User: A leucine on one strand of my target, a bacterial polyketide cyclase, meets both a loop and a helix of a minibinder.

Target: MRFESSIEINGPVKKVWELIDKLEEWPQWMPSIKKIERVSKGPLVVGSQLSVTAKVSGLTVTLLMTVTEFVPEKAVVMNGKALGTNLTRFYNLEPVNGKTKVTIGGDVSGALALMACRGGRKVSAEIAQAAKKKVEESA

Starting binder: GEDPDDPNMTLEDAKEELRELKEAKKQVKQLEADGEASAEEGEENRQMMLDALDAMIKKVKKKIKELEKQQ

Computed backbone of the complex, before any changes:
């Protein structure tokens, strides 16, 4: 079950990527993320593992996410499992006429897929708006 | 998680899925409030999660019994 939200940010893709690639700083500007910690050591690459603590529908959930795609200025993809539910989260950047189209979303399956999809769509839209605000304020 | 409606699901797949669902249920019961949403909203969503997990557990238990009859 897939969900996504897209937004156009008034800034070059490099500026948007500088915000996105600092995964441990996400709690500072993403409204739904309380904490991110590296589980694996070293630079952020495919296979890196992160412990993510998020606010979900009035509850706090901690899950292990594995980076499955990390392409500078283009994409971050992470996979995880929590509460009987598998999830993929993706963050895609596309340059568009000197601006950046950001697509944030995921794919969910398992016991809580319907609830996770509804919550994930809302959170993806909130993150997209927060990224826009953060990048455009620094211009 | 495995889809219990998958015709290729093995008995061992179904037993593993049941164990994972029971652990998920325990974890949902232990989730902390986020401190920002109302306590009522958080508890309503916890109950919805528990109900969905119970429905899936029931479905997987039925699948296990069907697969055991095929052995």
């Amino acid at each position: 079950m897939r969900f996504e939200s897209s937004i156009e940010i008034n800034g070059p893709v490099k500026k948007v990527w500088e915000l996105i690639d600092k995964l441990e700083e996400w709690p500072q500007w993403m409204p739904s993320i309380k904490k991110i910690e590296r589980v694996s050591k070293g630079p952020l690459v495919v296979g890196s593992q992160l412990s993510v603590t998020a606010k979900v529908s009035g509850l706090t959930v901690t899950l292990l996410m594995t980076v499955t795609e990390f392409v500078p200025e283009k994409a971050v993809v992470m996979n995880g499992k929590a509460l009987g539910t598998n999830l993929t989260r993706f963050y895609n950047l596309e340059p568009v006429n000197g601006k950046t189209k950001v697509t944030i979303g995921g794919d969910v399956s398992g016991a809580l897929a319907l609830m996770a999809c509804r919550g994930g769509r809302k959170v993806s839209a909130e993150i997209a708006q927060a990224a826009k605000k953060k990048v455009e304020e620094s211009a | 998680g495995e889809d219990p409606d998958d015709p290729n699901m093995t008995l061992e797949d179904a037993k593993e899925e049941l164990r994972e669902l029971k652990e998920a249920k325990k974890q949902v019961k232990q989730l902390e409030a986020d401190g920002e949403a109302s306590a009522e909203e958080g508890e309503e969503n916890r109950q919805m999660m528990l109900d969905a997990l119970d429905a899936m557990i029931k479905k997987v238990k039925k699948k296990i019994k069907e697969l055991e009859k095929q052995q």

What surrounds that leucine?

Advisor: That is Leu59, in a target stretch from Lys55 to Val61 that offers backbone hydrogen bonds and hydrophobic side chains. The binder's first helix meets target Lys81 and Leu83, while its second reaches Ala111, Leu112 and Met115. All structures and changes in binding here come from computation, not measurement. Edited residues are always the binder's, and their contact partners the target's.

User: The first trial puts asparagine in place of Glu2, aspartate in place of Glu20, glutamate in place of Gln27 and alanine in place of Gly42. Glu20 pairs with Lys81, Gln27 grazes Leu83, and Gly42 skims Ser57 through Leu59. What happens?

Advisor: The variant is a better predicted binder and becomes the incumbent, the design that further edits build on. Asp20 keeps the salt bridge, and binder Leu53 gains Ala111, though binder Ala33 loses its hydrogen bond to Thr60. Alanine may steady the second helix, but no edit is isolated.

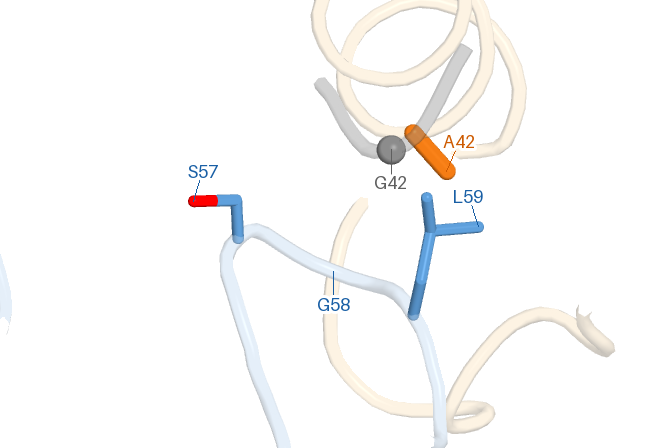
Alanine (orange) in place of Gly42 (gray), beside target Ser57, Gly58 and Leu59 (blue). The close-ups each come from a single predicted structure, whose polar contacts are dashed; a bond that most other predictions lack is treated as absent in the text.

User: What about methionine in place of Leu21, tyrosine in place of Ala24, glutamine in place of Glu36 and serine in place of Met49? Ala24 rests on Leu83, Glu36 pairs with Lys55, and Met49 contacts Leu59, Leu112 and Met115.

Advisor: This is expected to reduce affinity sharply, and no reliable bound arrangement emerges. Small, polar serine probably cannot cover methionine's hydrophobic patch, though the other edits may contribute.

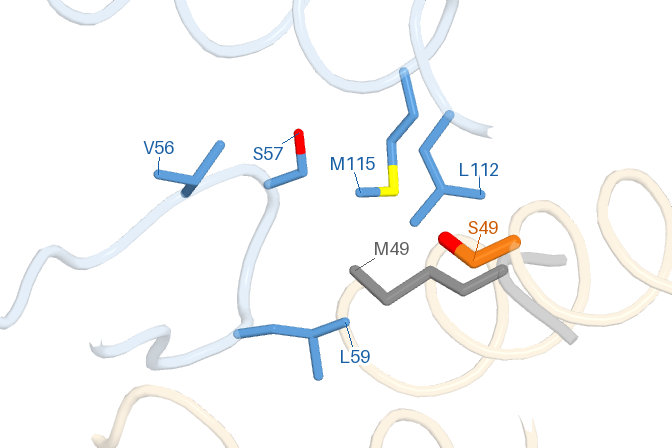
Serine in place of Met49, with target Leu59, Leu112 and Met115.

User: And arginine in place of Glu27, phenylalanine in place of Leu31, histidine in place of Asn45 and phenylalanine in place of Leu53? Loop residue Leu31 lies against Leu59 and Val61, Asn45 hydrogen-bonds to Ser57's backbone, and Leu53 meets Ala111.

Advisor: It is a much poorer predicted binder. Both rings reach Leu83, Arg27 bonds to Thr62's backbone and His45 retains Ser57, but binder Glu32 loses its backbone bond to Thr60. Extra bulk may displace the loop.

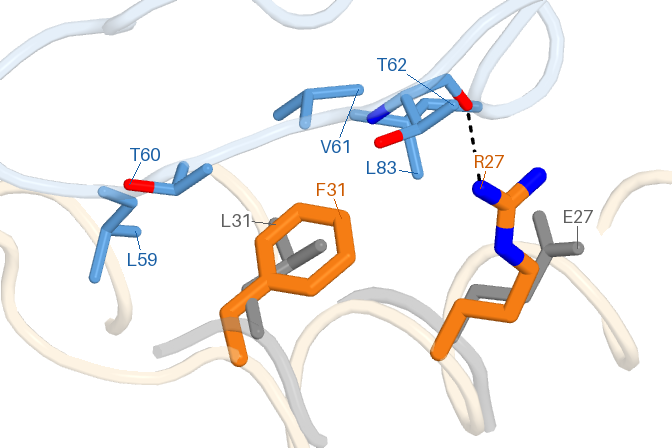
Phenylalanine in place of Leu31 and arginine in place of Glu27, with target Leu59, Val61, Thr62 and Leu83.

User: Take serine in place of Gly1, proline in place of Glu32, leucine in place of Met49 and phenylalanine in place of Leu53. Glu32 supplies that Thr60 bond, while Met49 and Leu53 make the second helix's hydrophobic contacts.

Advisor: These edits are predicted to impair binding severely, leaving the binder's placement uncertain. Hydrophobicity is preserved at 49 and 53, so shape may matter there.

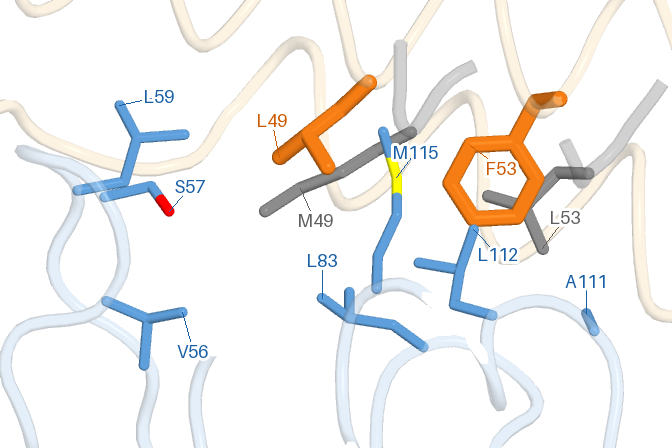
Leucine in place of Met49 and phenylalanine in place of Leu53, with target Leu59, Ala111 and Leu112.

User: How about methionine in place of Glu27, threonine in place of Leu31, arginine in place of Asp34 and glutamate in place of Asn45? Asp34, in the loop, touches Lys55 and shares a backbone bond with Gly58.

Advisor: Expected affinity falls steeply, with no dependable complex. Arginine beside target Lys55 could bring charge repulsion, and threonine offers Leu59 less hydrophobic surface.

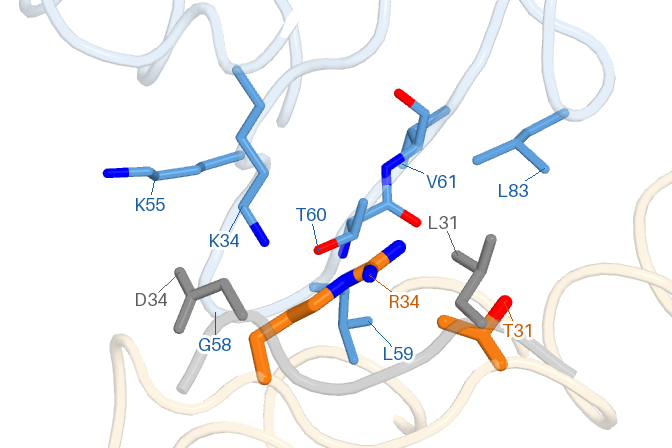
Arginine in place of Asp34 and threonine in place of Leu31, overlaid on the incumbent's pose near target Lys34, Lys55 and Leu59.

User: Consider methionine in place of Ala24, asparagine in place of Asp34 and phenylalanine in place of Ala52. Ala52 only brushes Ala111 and Leu112.

Advisor: A far poorer predicted binder results, without a trustworthy placement. Enlarging both alanines may crowd the interface, while asparagine removes a negative charge near target lysines.

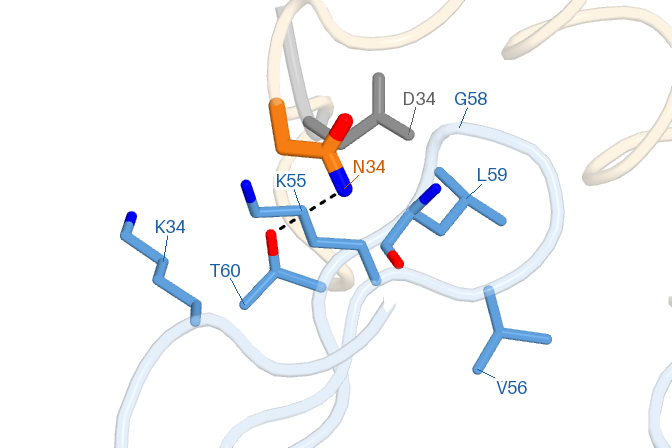
Asparagine in place of Asp34, with target Lys34, Lys55 and Gly58.

User: What of tryptophan in place of Glu32, glutamine in place of Asp34 and valine in place of Met48? Their partners include Thr60, Gly58 and Met115, respectively.

Advisor: They are expected to reduce affinity greatly. Gln34 shifts onto Thr60, the backbone bonds to Thr60 and Gly58 disappear, and Val48 scarcely reaches Met115. The loop seems to slip out of alignment.

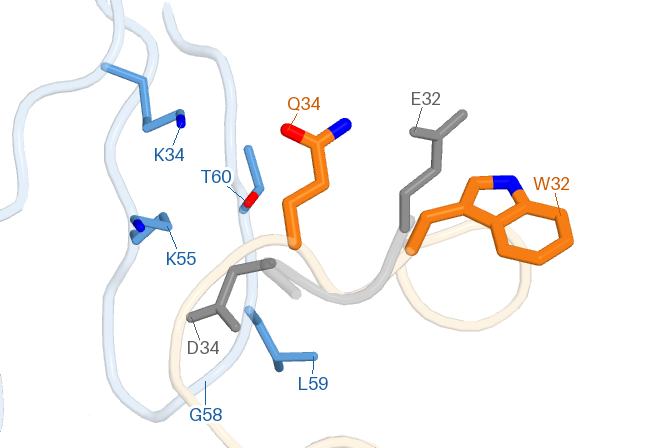
Glutamine in place of Asp34 and tryptophan in place of Glu32, with target Lys55, Gly58 and Thr60.

User: Suppose the second helix takes isoleucine in place of Ala42, aspartate in place of Asn45, tyrosine in place of Arg46 and phenylalanine in place of Met49. All face the target's Ser57 to Leu59 segment.

Advisor: Predicted binding is heavily impaired, and no convincing complex forms. The larger residues may not fit, and aspartate cannot donate a side-chain hydrogen bond as asparagine can.

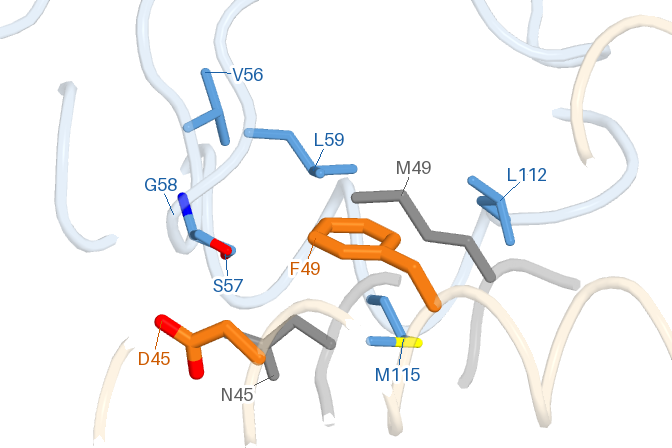
Phenylalanine in place of Met49 and aspartate in place of Asn45, with target Ser57, Leu59 and Met115.

User: And alanine in place of Val28, proline in place of Glu32 and isoleucine in place of Ala52? Val28, on the first helix, leans on Leu83.

Advisor: This is a poorer predicted binder. Pro32 preserves the Thr60 bond, Ala28 hardly meets Leu83, and Ile52 engages Leu112. Binder Met48 and Leu53 lose Met115 and Ala111, so isoleucine may nudge the second helix away.

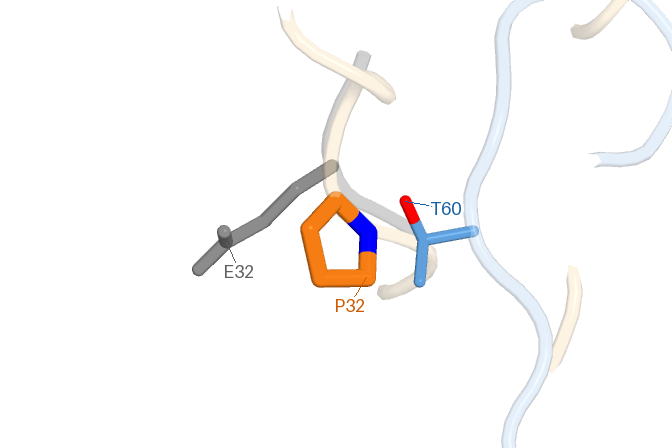
Proline in place of Glu32, beside target Thr60.

User: What follows from glutamine in place of Glu27, glycine in place of Ala42 and lysine in place of Glu66? The first two touch the target lightly, and Glu66 has no steady partner.

Advisor: The combination is predicted to impair binding. The edited positions' contacts stay similar, but among shifts elsewhere, binder Glu36 loses its Lys55 salt bridge. Glycine may loosen the helix, consistent with the first trial.

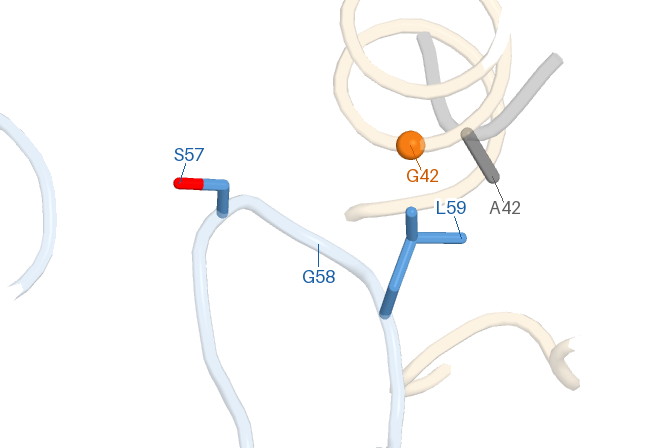
Glycine in place of Ala42, with target Ser57, Gly58 and Leu59.

User: Take arginine in place of Lys26, threonine in place of Ser38, alanine in place of Glu44 and glycine in place of Ala55. None has a lasting target contact.

Advisor: Expected affinity is essentially unchanged, and the incumbent stays. The replacements also lack steady partners, which probably explains it.

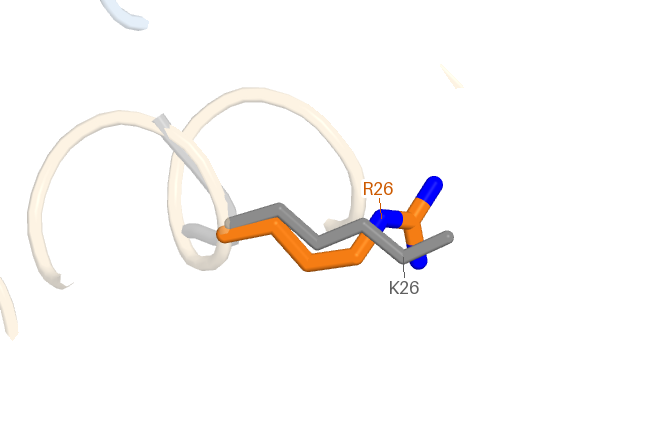
Arginine in place of Lys26, with no target residue near enough to show.

User: How about aspartate in place of Asn2, glutamine in place of Glu41 and phenylalanine in place of Leu53? Only Leu53 has a steady partner, Ala111.

Advisor: It is a far poorer predicted binder, with no reliable placement. Suspicion falls on the ring at 53, the only edit at a contact position, although it is not tested alone.

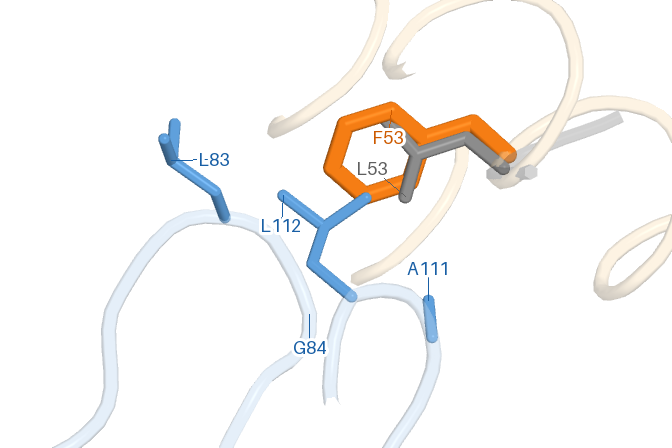
Phenylalanine in place of Leu53, overlaid on the incumbent's pose near target Leu83, Ala111 and Leu112.

User: Consider asparagine in place of Leu31, leucine in place of Glu36, serine in place of Ala37 and glutamate in place of Asn45. These line the target's Lys55 to Val61 stretch, Ala37 just grazing Gly58.

Advisor: They are expected to reduce affinity drastically, and the bound geometry is unresolved. Plausible costs are a polar amide against Leu59 and Val61, and removal of Lys55's charged partner.

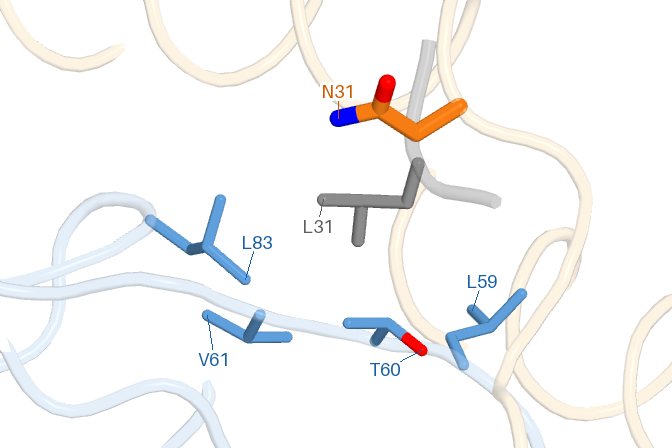
Asparagine in place of Leu31, overlaid on the incumbent's pose near target Leu59 and Val61.

User: And phenylalanine in place of Leu31, serine in place of Glu36, serine in place of Ala42 and arginine in place of Leu53? The leucines meet nonpolar side chains, and Glu36 meets Lys55.

Advisor: Modelled binding suffers greatly, with no credible arrangement to inspect. Arginine's charge may suit the patch around Ala111 poorly, and Ser36 cannot form a salt bridge.

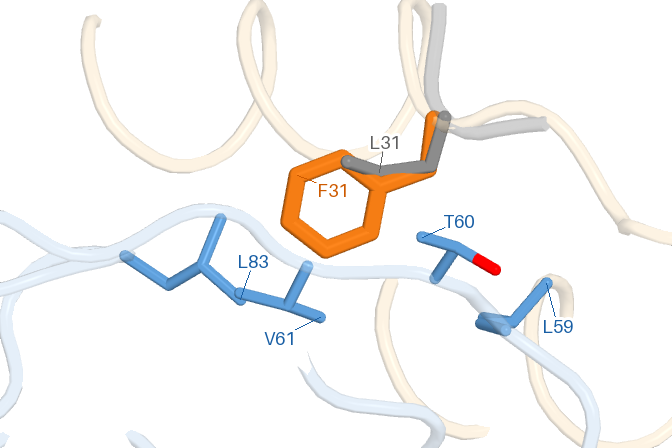
Phenylalanine in place of Leu31, with target Leu59, Val61 and Leu83.

User: What about aspartate in place of Asn2, glycine in place of Ala24 and phenylalanine in place of Glu36? The existing contacts are Ala24's with Leu83 and Glu36's with Lys55.

Advisor: The result is a much poorer predicted binder. Phe36 touches Lys55 without pairing charges, and Gly24 only skims Leu83 and Gly84. New Leu83 contacts from binder Glu27 and Leu31 apparently cannot compensate.

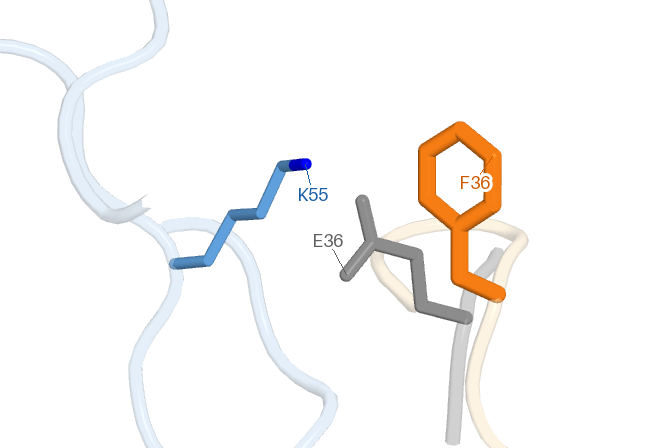
Phenylalanine in place of Glu36, beside target Lys55.

User: Suppose we have glycine in place of Ala24, proline in place of Glu32, phenylalanine in place of Leu53 and alanine in place of Lys69. The first three contact Leu83, Thr60 and Ala111, respectively.

Advisor: That is predicted to impair binding severely. Pro32 keeps its backbone bond and Phe53 spans Leu83, Ala111 and Leu112, so contacts explain little. Gly24 may weaken both its helix and the fit against Leu83.

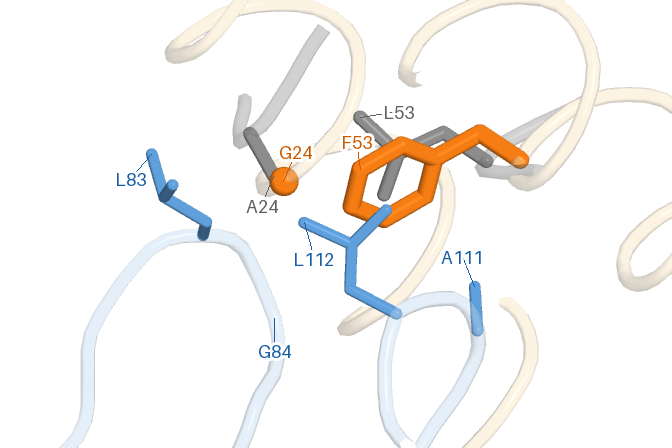
Phenylalanine in place of Leu53 and glycine in place of Ala24, with target Leu83, Gly84, Ala111 and Leu112.

User: And tyrosine in place of Glu17, glutamine in place of Glu27 and alanine in place of Val28? On the first helix, Glu17 pairs with Lys81, Glu27 brushes Leu83 and Val28 rests against it.

Advisor: These edits are expected to enhance affinity, and the variant becomes the incumbent. Tyr17 lies on Gly84 and hydrogen-bonds to the backbones of Gly84 and Ala111. Bridging these target loops may outweigh Ala28's weaker Leu83 contact and binder Leu53's loss of Ala111, though tyrosine's share is not isolated.

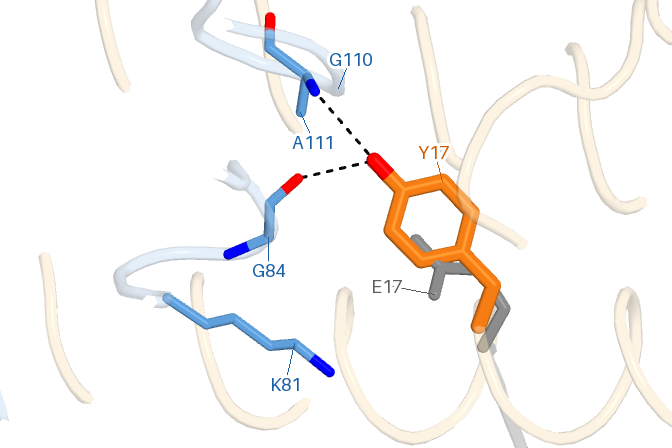
Tyrosine in place of Glu17, with target Lys81, Gly84 and Ala111.

User: Which design comes out best, and what does this target want?

Advisor: That incumbent is best, a far better predicted binder than the start. It carries Asn2, Tyr17, Asp20, Ala28 and Ala42, with Gln27 restored.

Final binder: GNDPDDPNMTLEDAKEYLRDLKEAKKQAKQLEADGEASAEEAEENRQMMLDALDAMIKKVKKKIKELEKQQ

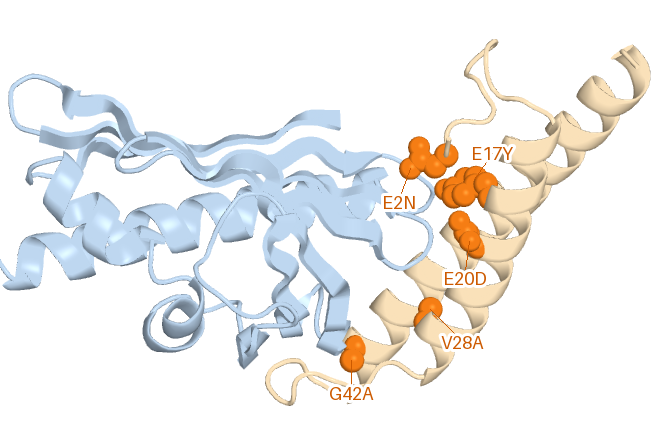
The final complex, with the target pale blue, the binder pale orange and side chains differing from the start as orange spheres.

In this confidently modelled interface, binder Asn2 also hydrogen-bonds to target Ser109, and binder Ala42 settles against target Gly58.

Because the edits come in groups, preferences at single positions are inferences. The predictions favor nonaromatic hydrophobic side chains at the binder's center: Leu31 against target Leu59 and Val61, Met49 among Leu59, Leu112 and Met115, Met48 on Met115, and Leu53 by Leu112. They favor small alanines at binder positions 24 and 42, and tyrosine at 17 reaching the target's backbone.

Around these, they favor acidic binder residues near target lysines, with Asp20 by Lys81, and Asp34 and Glu36 by Lys55. Hydrogen bonds from binder positions 32, 34 and Asn45 to the backbone of target Thr60, Gly58 and Ser57 complete the pattern. They disfavor combinations that put rings at binder positions 31, 49 or 53, put polar residues there, remove the charge at 34 or 36, or bring glycine or bulk to 24 or 42.